Substitutions in a nanobody against an ABM domain-containing protein

A leucine on one strand of the target meets the nanobody in two ways: its backbone pairs with the CDR3 loop, and a methionine from that loop rests against it. The target is an ABM domain-containing protein from Gammaproteobacteria, and the site spans this strand and a neighboring helical surface. Every gain, loss or lack of change described here is a computed estimate, and the structures too are modelled rather than measured.

Target sequence: MIHLIAEIKAASGCEAALEALLKGLLEPTREENGCCQYELFADQQIPGLYIMQEIWCSQETLDQHLVSEHFNHFKLESDRLELVEYVQLRPMNFIG

Starting nanobody: EVQLVESGGGVVQPGGSLRLSCAASGFTSDIYIGYWYRQAAGIERELIASIISSGIANYVDSVKGRFTISRDNSENTMYLQMNSLRAEDTGLYYCAKLVMEPNPGGSYKMLPTYWGQGTLVTVSS

The predicted pose of the binder on its target:
């Protein structure tokens, strides 16, 4: 099991566009064979700050996600439109 | 400094083959996704192939069965083998890399995508 927290911060003025792209990832990603959890959260106080809470069956299944058409579309569009200030990925251990 | 340099472009007849190379230097992290894009005149860049460090790859339908993306980790070089070339494959081909930079303590930064300058492929009789 891979437990992953992704923190994604929108560039100033790009919050709505980034949110739309992130929402577009949800259904295709949840349908991947190795996706056990894929949940999007918006911070209550900081506009454009998002958390994706992810559980993958294995590194191989996460790797398949990273070459998927929906992930590559997200990455290409977010880069082209300069929507993202930063992305921080944090692998986690489940403890309870 | 991080550099991506494409090579191997040229003029080829329809049905011919070319092999593009993408040499990378200056990277401090091994975690990345490699990409090949192409851009025909007057059109936006089109993603055509991607590959991760484990060798898992994906292709757009228009190149499946004709193009093969690969990499050589020991030489830090990515390749695109292009077979059965068609006139519509004419364009400027870019390599790109997504880098995930590890932090102390095990987290990662997903860095902005790095781009090469492109290599021209012309398919004409």
């Amino acid at each position: 099991m891979i437990h992953l927290i992704a923190e994604i911060k929108a560039a100033s003025g790009c919050e709505a566009a980034l949110e739309a792209l992130l929402k577009g990832l949800l259904e295709p990603t949840r349908e991947e064979n190795g996706c056990c959890q894929y949940e999007l959260f918006a911070d209550q106080q900081i506009p454009g700050l998002y958390i994706m809470q992810e559980i993958w069956c294995s590194q191989e299944t996460l790797d398949q996600h990273l070459v998927s058409e929906h992930f590559n579309h997200f990455k290409l569009e977010s880069d082209r439109l300069e929507l993202v200030e930063y992305v921080q990925l944090r692998p986690m251990n489940f403890i309870g | 400094e991080v550099q991506l340099v494409e090579s191997g472009g040229g003029v080829v007849q329809p049905g011919g083959s070319l092999r593009l190379s993408c040499a990378a230097s200056g990277f401090t992290s091994d975690i990345y996704i490699g990409y090949w894009y192409r851009q025909a005149a007057g059109i936006e860049r089109e993603l055509i192939a991607s590959i991760i460090s484990s060798g898992i790859a994906n292709y757009v339908d228009s190149v499946k069965g004709r193009f093969t993306i690969s990499r050589d980790n020991s030489e830090n070089t990515m390749y695109l083998q292009m077979n059965s070339l068609r006139a519509e494959d004419t364009g400027l081909y870019y390599c790109a890399k997504l880098v995930m930079e590890p932090n102390p303590g095990g987290s990662y930064k997903m860095l902005p995508t790095y781009w090469g300058q492109g290599t021209l492929v012309t398919v004409s009789s």

Numbering runs sequentially along each chain, without an antibody scheme. Target residues are always marked as such, and all others belong to the nanobody. Each candidate is built on and compared with the template, the best design so far.

Candidate 1: What does Y108G do in CDR3?

Result: It is predicted to bind far worse. Y108 pairs its backbone with target L89 and lies against target P91, whereas the glycine variant cannot be placed reliably on the target. Glycine can still form backbone hydrogen bonds, so lost packing and added flexibility are the likely costs.

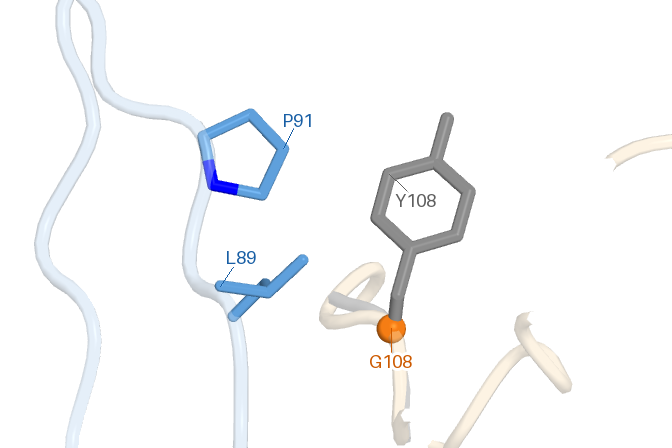
Y108G near target L89 and P91, with the old side chain in gray, the new residue in orange and target residues in blue. In every panel, a dashed line is a polar contact in that particular model; the text counts only contacts that most of the models share.

Candidate 2: How does the CDR3 pair G106D/L111G fare?

Result: The pair is predicted to diminish binding greatly. G106 only grazes target P91, as L111 does target K75, yet the variant has no dependable binding geometry. Adding one glycine and removing another may disturb the loop's shape, but their effects cannot be separated.

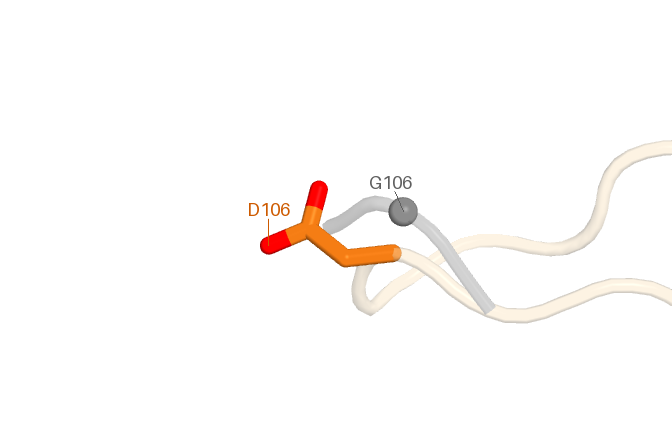
G106D, with no target residue near enough to draw.

Candidate 3: What follows from I56Y/N103Y, in CDR2 and CDR3?

Result: Predicted binding is about the same, so the template stays. Y56 lies against target Q64 as isoleucine did, and Y103 makes fuller contact with target Q88. L98 and M110 reach target F71 while I52 leaves target V67, but the rearrangement brings no net benefit.

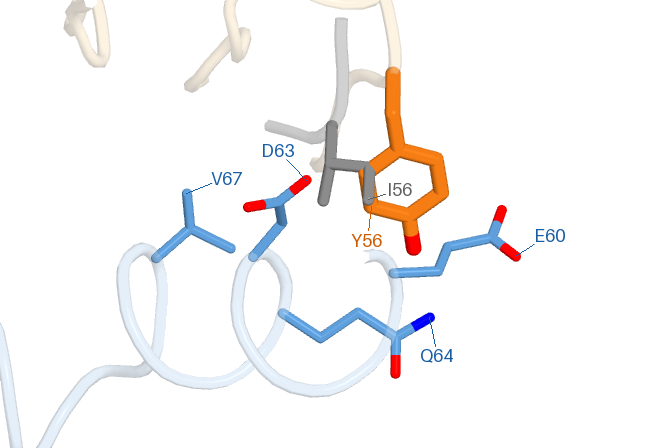
I56Y beside target E60, D63, Q64 and V67.

Candidate 4: What is the effect of K109R in CDR3?

Result: It is predicted to boost binding and enters the template. Lysine skims target V87 and Q88, and arginine extends that light contact to target E85 and Y86. Its broad, positively charged tip may suit the nearby glutamate, though such faint contacts leave the reason uncertain.

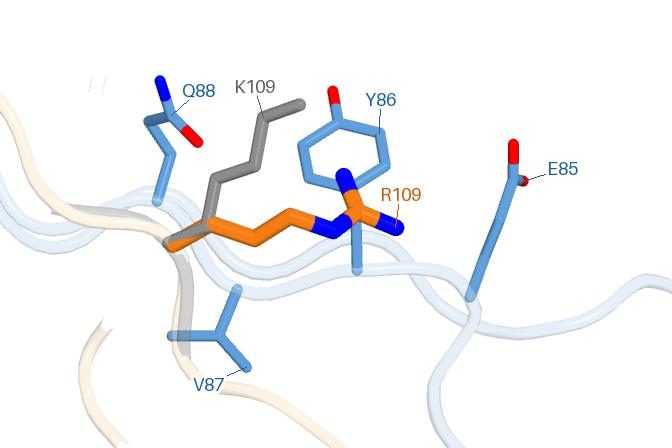
K109R beside target E85, Y86, V87 and Q88.

Candidate 5: What happens with L111M/T113I, late in CDR3?

Result: This candidate is predicted to bind far better, and both substitutions carry forward. Where L111 hardly met target K75, M111 forms a backbone hydrogen bond to it. I113 trades threonine's hydrogen bond to target D79 for a backbone one and rests on target K75, while L98 gains target F71. Lysine's long hydrocarbon stem plausibly welcomes a nonpolar neighbor, but neither substitution can take sole credit.

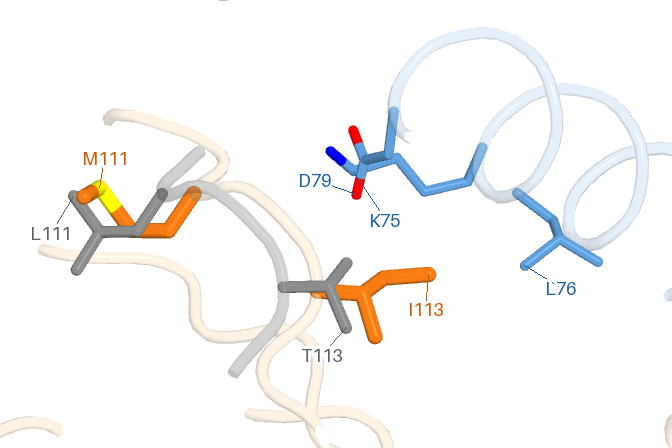
L111M and T113I with target K75, L76 and D79.

Candidate 6: How does G105D in CDR3 affect binding?

Result: Binding is predicted to improve, and D105 joins the template. Glycine had no lasting contact, while aspartate brushes target Q88; elsewhere, M100 leaves target L66. These contacts explain little, although replacing a flexible glycine might steady the loop.

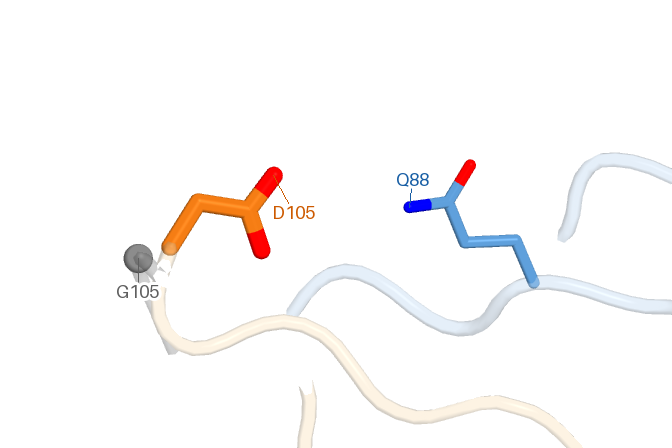
G105D next to target Q88.

Candidate 7: What does S107L do in CDR3?

Result: It is predicted to diminish binding sharply. Serine hydrogen-bonds to target Q88 and sits against target Q88 and R90, whereas leucine keeps no steady contact. The nanobody shifts, and CDR2 loses hydrogen bonds to target D63 and V67. A bulky nonpolar side chain seems ill suited to this polar spot.

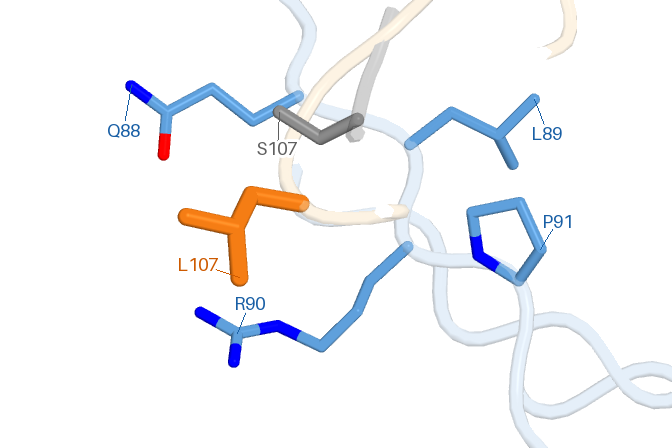
S107L with target Q88, L89, R90 and P91.

Candidate 8: What comes of L98F/S107M, both in CDR3?

Result: The pair is predicted to bind much worse. F98 keeps leucine's contacts with target F71 and K75. M107 still lies against target Q88 and R90 but lacks serine's hydrogen bond, and S50 and M110 lose target V67 and L89, respectively. The missing hydroxyl or the extra bulk at either position could be responsible.

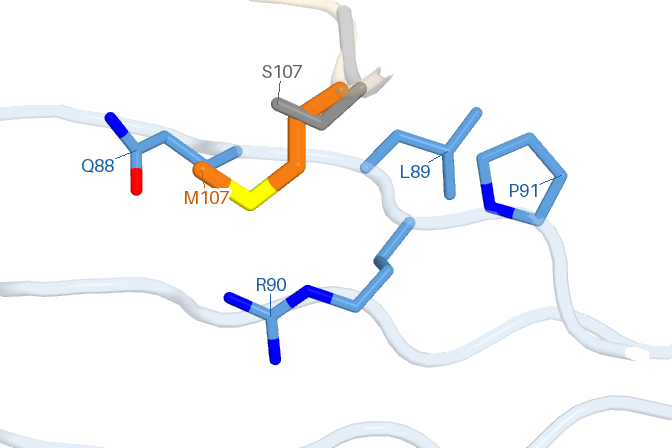
S107M with target Q88, L89, R90 and P91.

Candidate 9: How does L98F/P112L, in the same loop, compare?

Result: A large drop in binding is predicted. F98 holds target K75 but loses target F71, and L112 gives up proline's faint contacts with target K75 and D79. Proline's rigidity may help shape the loop. Phenylalanine at 98 is also suspect, having appeared in both this pair and the previous one, but it is not tested alone.

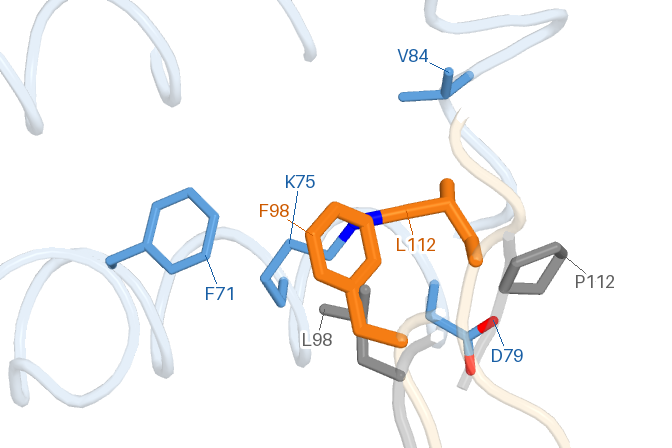
L98F and P112L with target F71, K75, D79 and V84.

Candidate 10: What is the effect of S107T/I113T in CDR3?

Result: It is predicted to bind worse, and the template stands. T107 preserves serine's contacts with target Q88 and R90. T113 adds a hydrogen bond to target D79 but leaves target K75, while L98 loses target F71. The lost nonpolar packing around 113 is the likelier cause, though the pair cannot prove it.

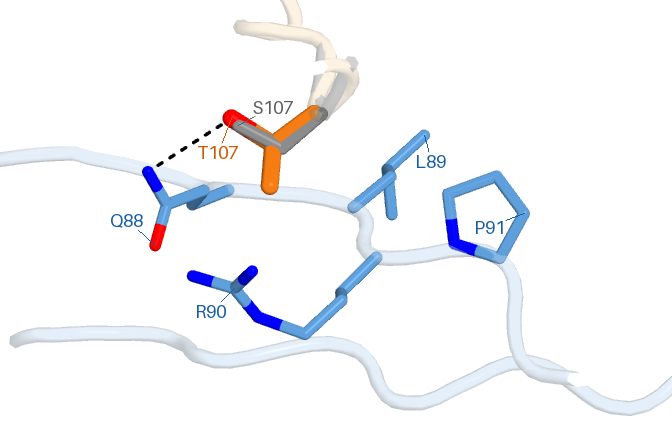
S107T with target Q88, L89, R90 and P91.

Candidate 11: What happens with I56N in CDR2?

Result: Predicted binding barely moves, and I56 is retained. Isoleucine's packing against target E60, D63 and Q64 gives way to a hydrogen bond with target E60. On this polar stretch of helix, the exchange appears roughly even.

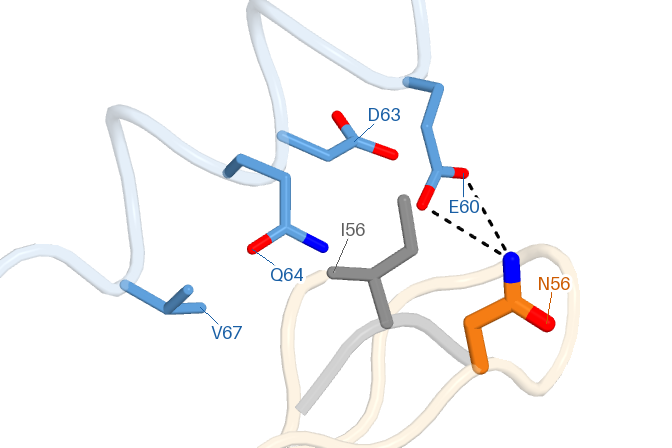
I56N beside target E60, D63, Q64 and V67.

Candidate 12: How does Y35G/I56V, in CDR1 and CDR2, fare?

Result: Together they are predicted to diminish binding severely. In the template, Y35 lightly touches target N72 and I56 lies along the helix; the variant yields no trustworthy pose. Since position 56 tolerates quite different residues, suspicion falls on removing the tyrosine, which may support the nanobody's binding face.

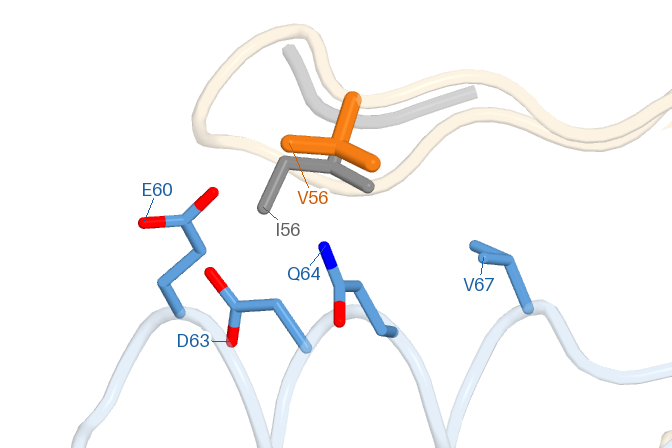
I56V laid onto the template's pose, with target E60, D63, Q64 and V67.

Candidate 13: What does A57I do in CDR2?

Result: It is predicted to leave binding essentially unchanged and is not kept. Alanine just reaches target V67, and isoleucine has no stable contact. S50 loses target V67 while M100 regains target L66. The side chain at 57 probably contributes little directly.

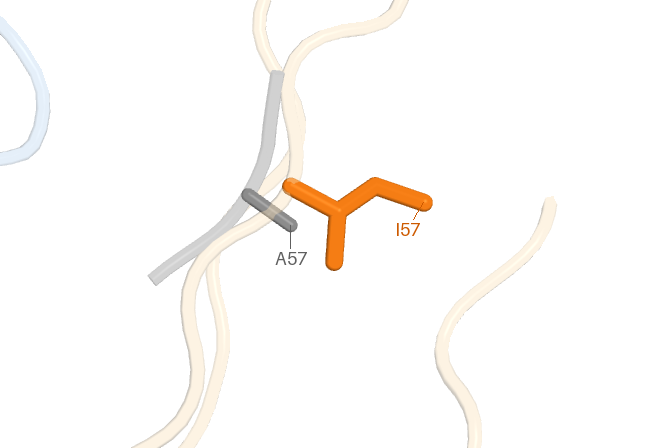
A57I, with no target residue close enough to show.

Candidate 14: What follows from I52V/S107T, in CDR2 and CDR3?

Result: This candidate is predicted to bind better and becomes the template. The smaller V52 keeps target D63 but releases target L66 and V67. T107 stays against target Q88 and R90, here without serine's hydrogen bond, and Y35 takes over from Y37 in bonding to target N72. The nanobody may settle more comfortably on the helix, but neither substitution is isolated.

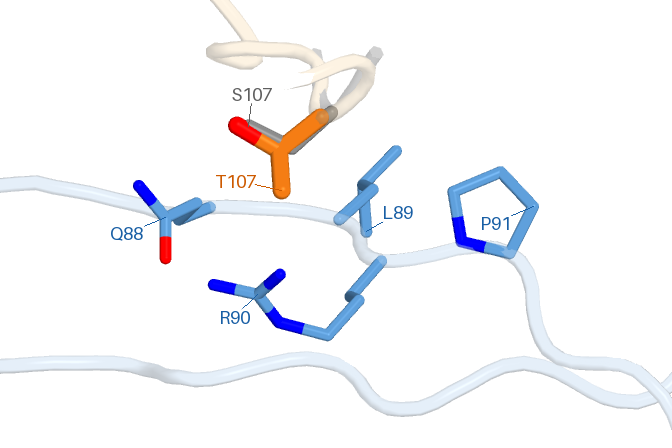
S107T beside target Q88, L89, R90 and P91.

Candidate 15: What comes of N58Y/I113T, in CDR2 and CDR3?

Result: The pair is predicted to bind far worse. Y58 still touches target V67 but lacks asparagine's hydrogen bond to its backbone. T113 bonds to target D79 yet again leaves target K75, and Y35 loses target N72. Both substitutions may cost something, and the result fits the earlier doubt about threonine at 113.

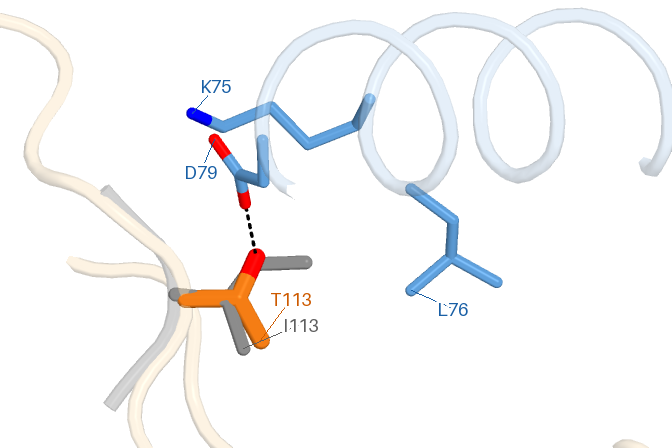
I113T with target K75, L76 and D79.

Candidate 16: How does V52L/M110I, in CDR2 and CDR3, affect binding?

Result: Predicted binding falls steeply. L52 keeps target D63 and adds target V67. I110 retains the backbone pairing with target V87 and meets target L89, but gives up methionine's contacts with target F71 and K75. A shorter, branched side chain may be unable to bridge strand and helix, although L52 could share the blame.

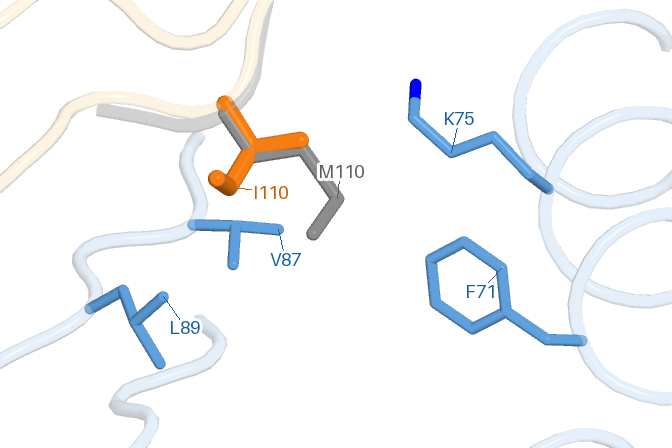
M110I among target F71, K75, V87 and L89.

Candidate 17: What is the effect of I51L in CDR2?

Result: It is predicted to diminish binding. Isoleucine's marginal contact with target V67 disappears, and I56 comes away from target Q64. With so little direct contact, the effect may come from how side-chain branching at 51 positions the loop.

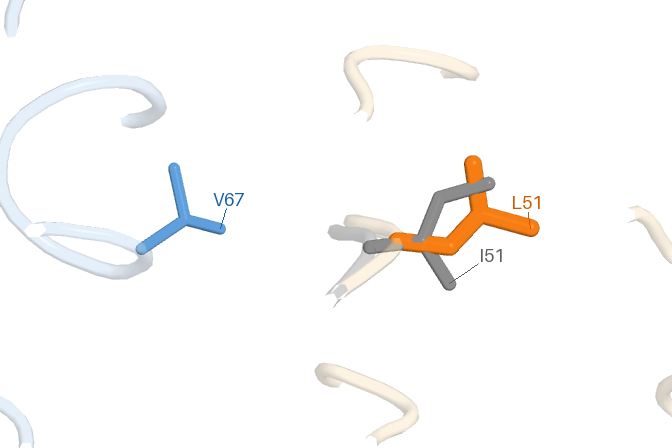
I51L near target V67.

Candidate 18: What happens with V52N in CDR2?

Result: The variant is predicted to bind worse. Asparagine replaces valine's packing against target D63 with a hydrogen bond, while Y35 and framework L47 both lose target N72. The new bond may not repay those losses and the cost of drawing an amide away from water.

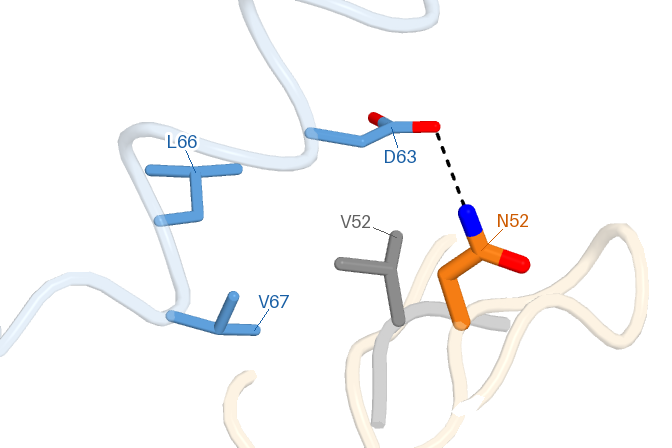
V52N with target D63, L66 and V67.

Candidate 19: What does M100I do in CDR3?

Result: It is predicted to diminish binding greatly. Methionine rests against target L89, which isoleucine scarcely reaches. L98 and M110 also lose target F71, and M111 loses its backbone bond to target K75. Both side chains are nonpolar, so methionine's length and flexibility probably make the difference.

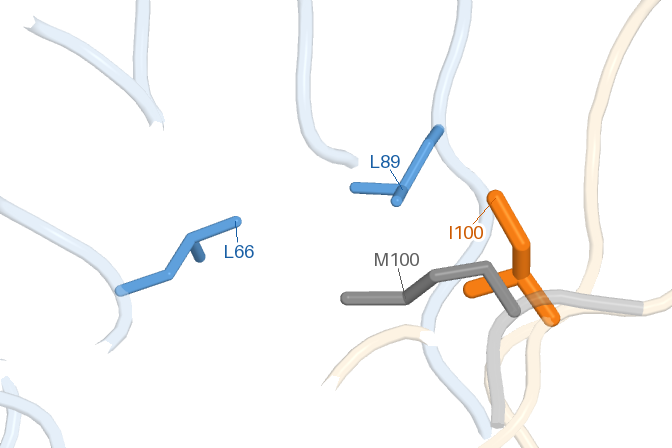
M100I with target L66 and L89.

The best design overall is candidate 14, which carries I52V/G105D/S107T/K109R/L111M/T113I. It is predicted to bind far better than the start, and its interface is modelled with confidence.

Final sequence: EVQLVESGGGVVQPGGSLRLSCAASGFTSDIYIGYWYRQAAGIERELIASIVSSGIANYVDSVKGRFTISRDNSENTMYLQMNSLRAEDTGLYYCAKLVMEPNPDGTYRMMPIYWGQGTLVTVSS

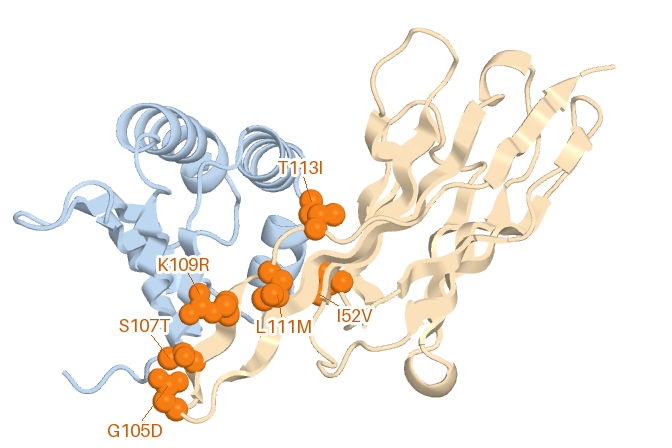
The whole final complex, with the target in pale blue, the nanobody in pale orange and side chains that differ from the start as orange spheres.

Along the target's strand, the predictions favor a CDR3 that pairs backbone to backbone, Y108 with target L89 and M110 with target V87. They favor keeping the aromatic ring at 108, long flexible methionines at 100 and 110, and a small serine or threonine at 107, with D105 and R109 at the fringe.

On the helical surface, they favor nonpolar L98, M110 and I113 around target F71 and K75, together with M111. Y35 and N58 supply hydrogen bonds to target N72 and the backbone of target V67, while framework Y37 and W115 cover target L76. Compact, nonpolar valine suits 52, at least alongside T107, and isoleucine suits 51. Positions 56 and 57 appear tolerant.

The predictions argue against glycine at 108, leucine at 107, isoleucine at 100 and asparagine at 52. From paired substitutions only, they also discourage glycine at 35 or 111, phenylalanine at 98 and threonine at 113. An added hydrogen bond is not enough reason to keep a substitution here, especially when it displaces nonpolar packing.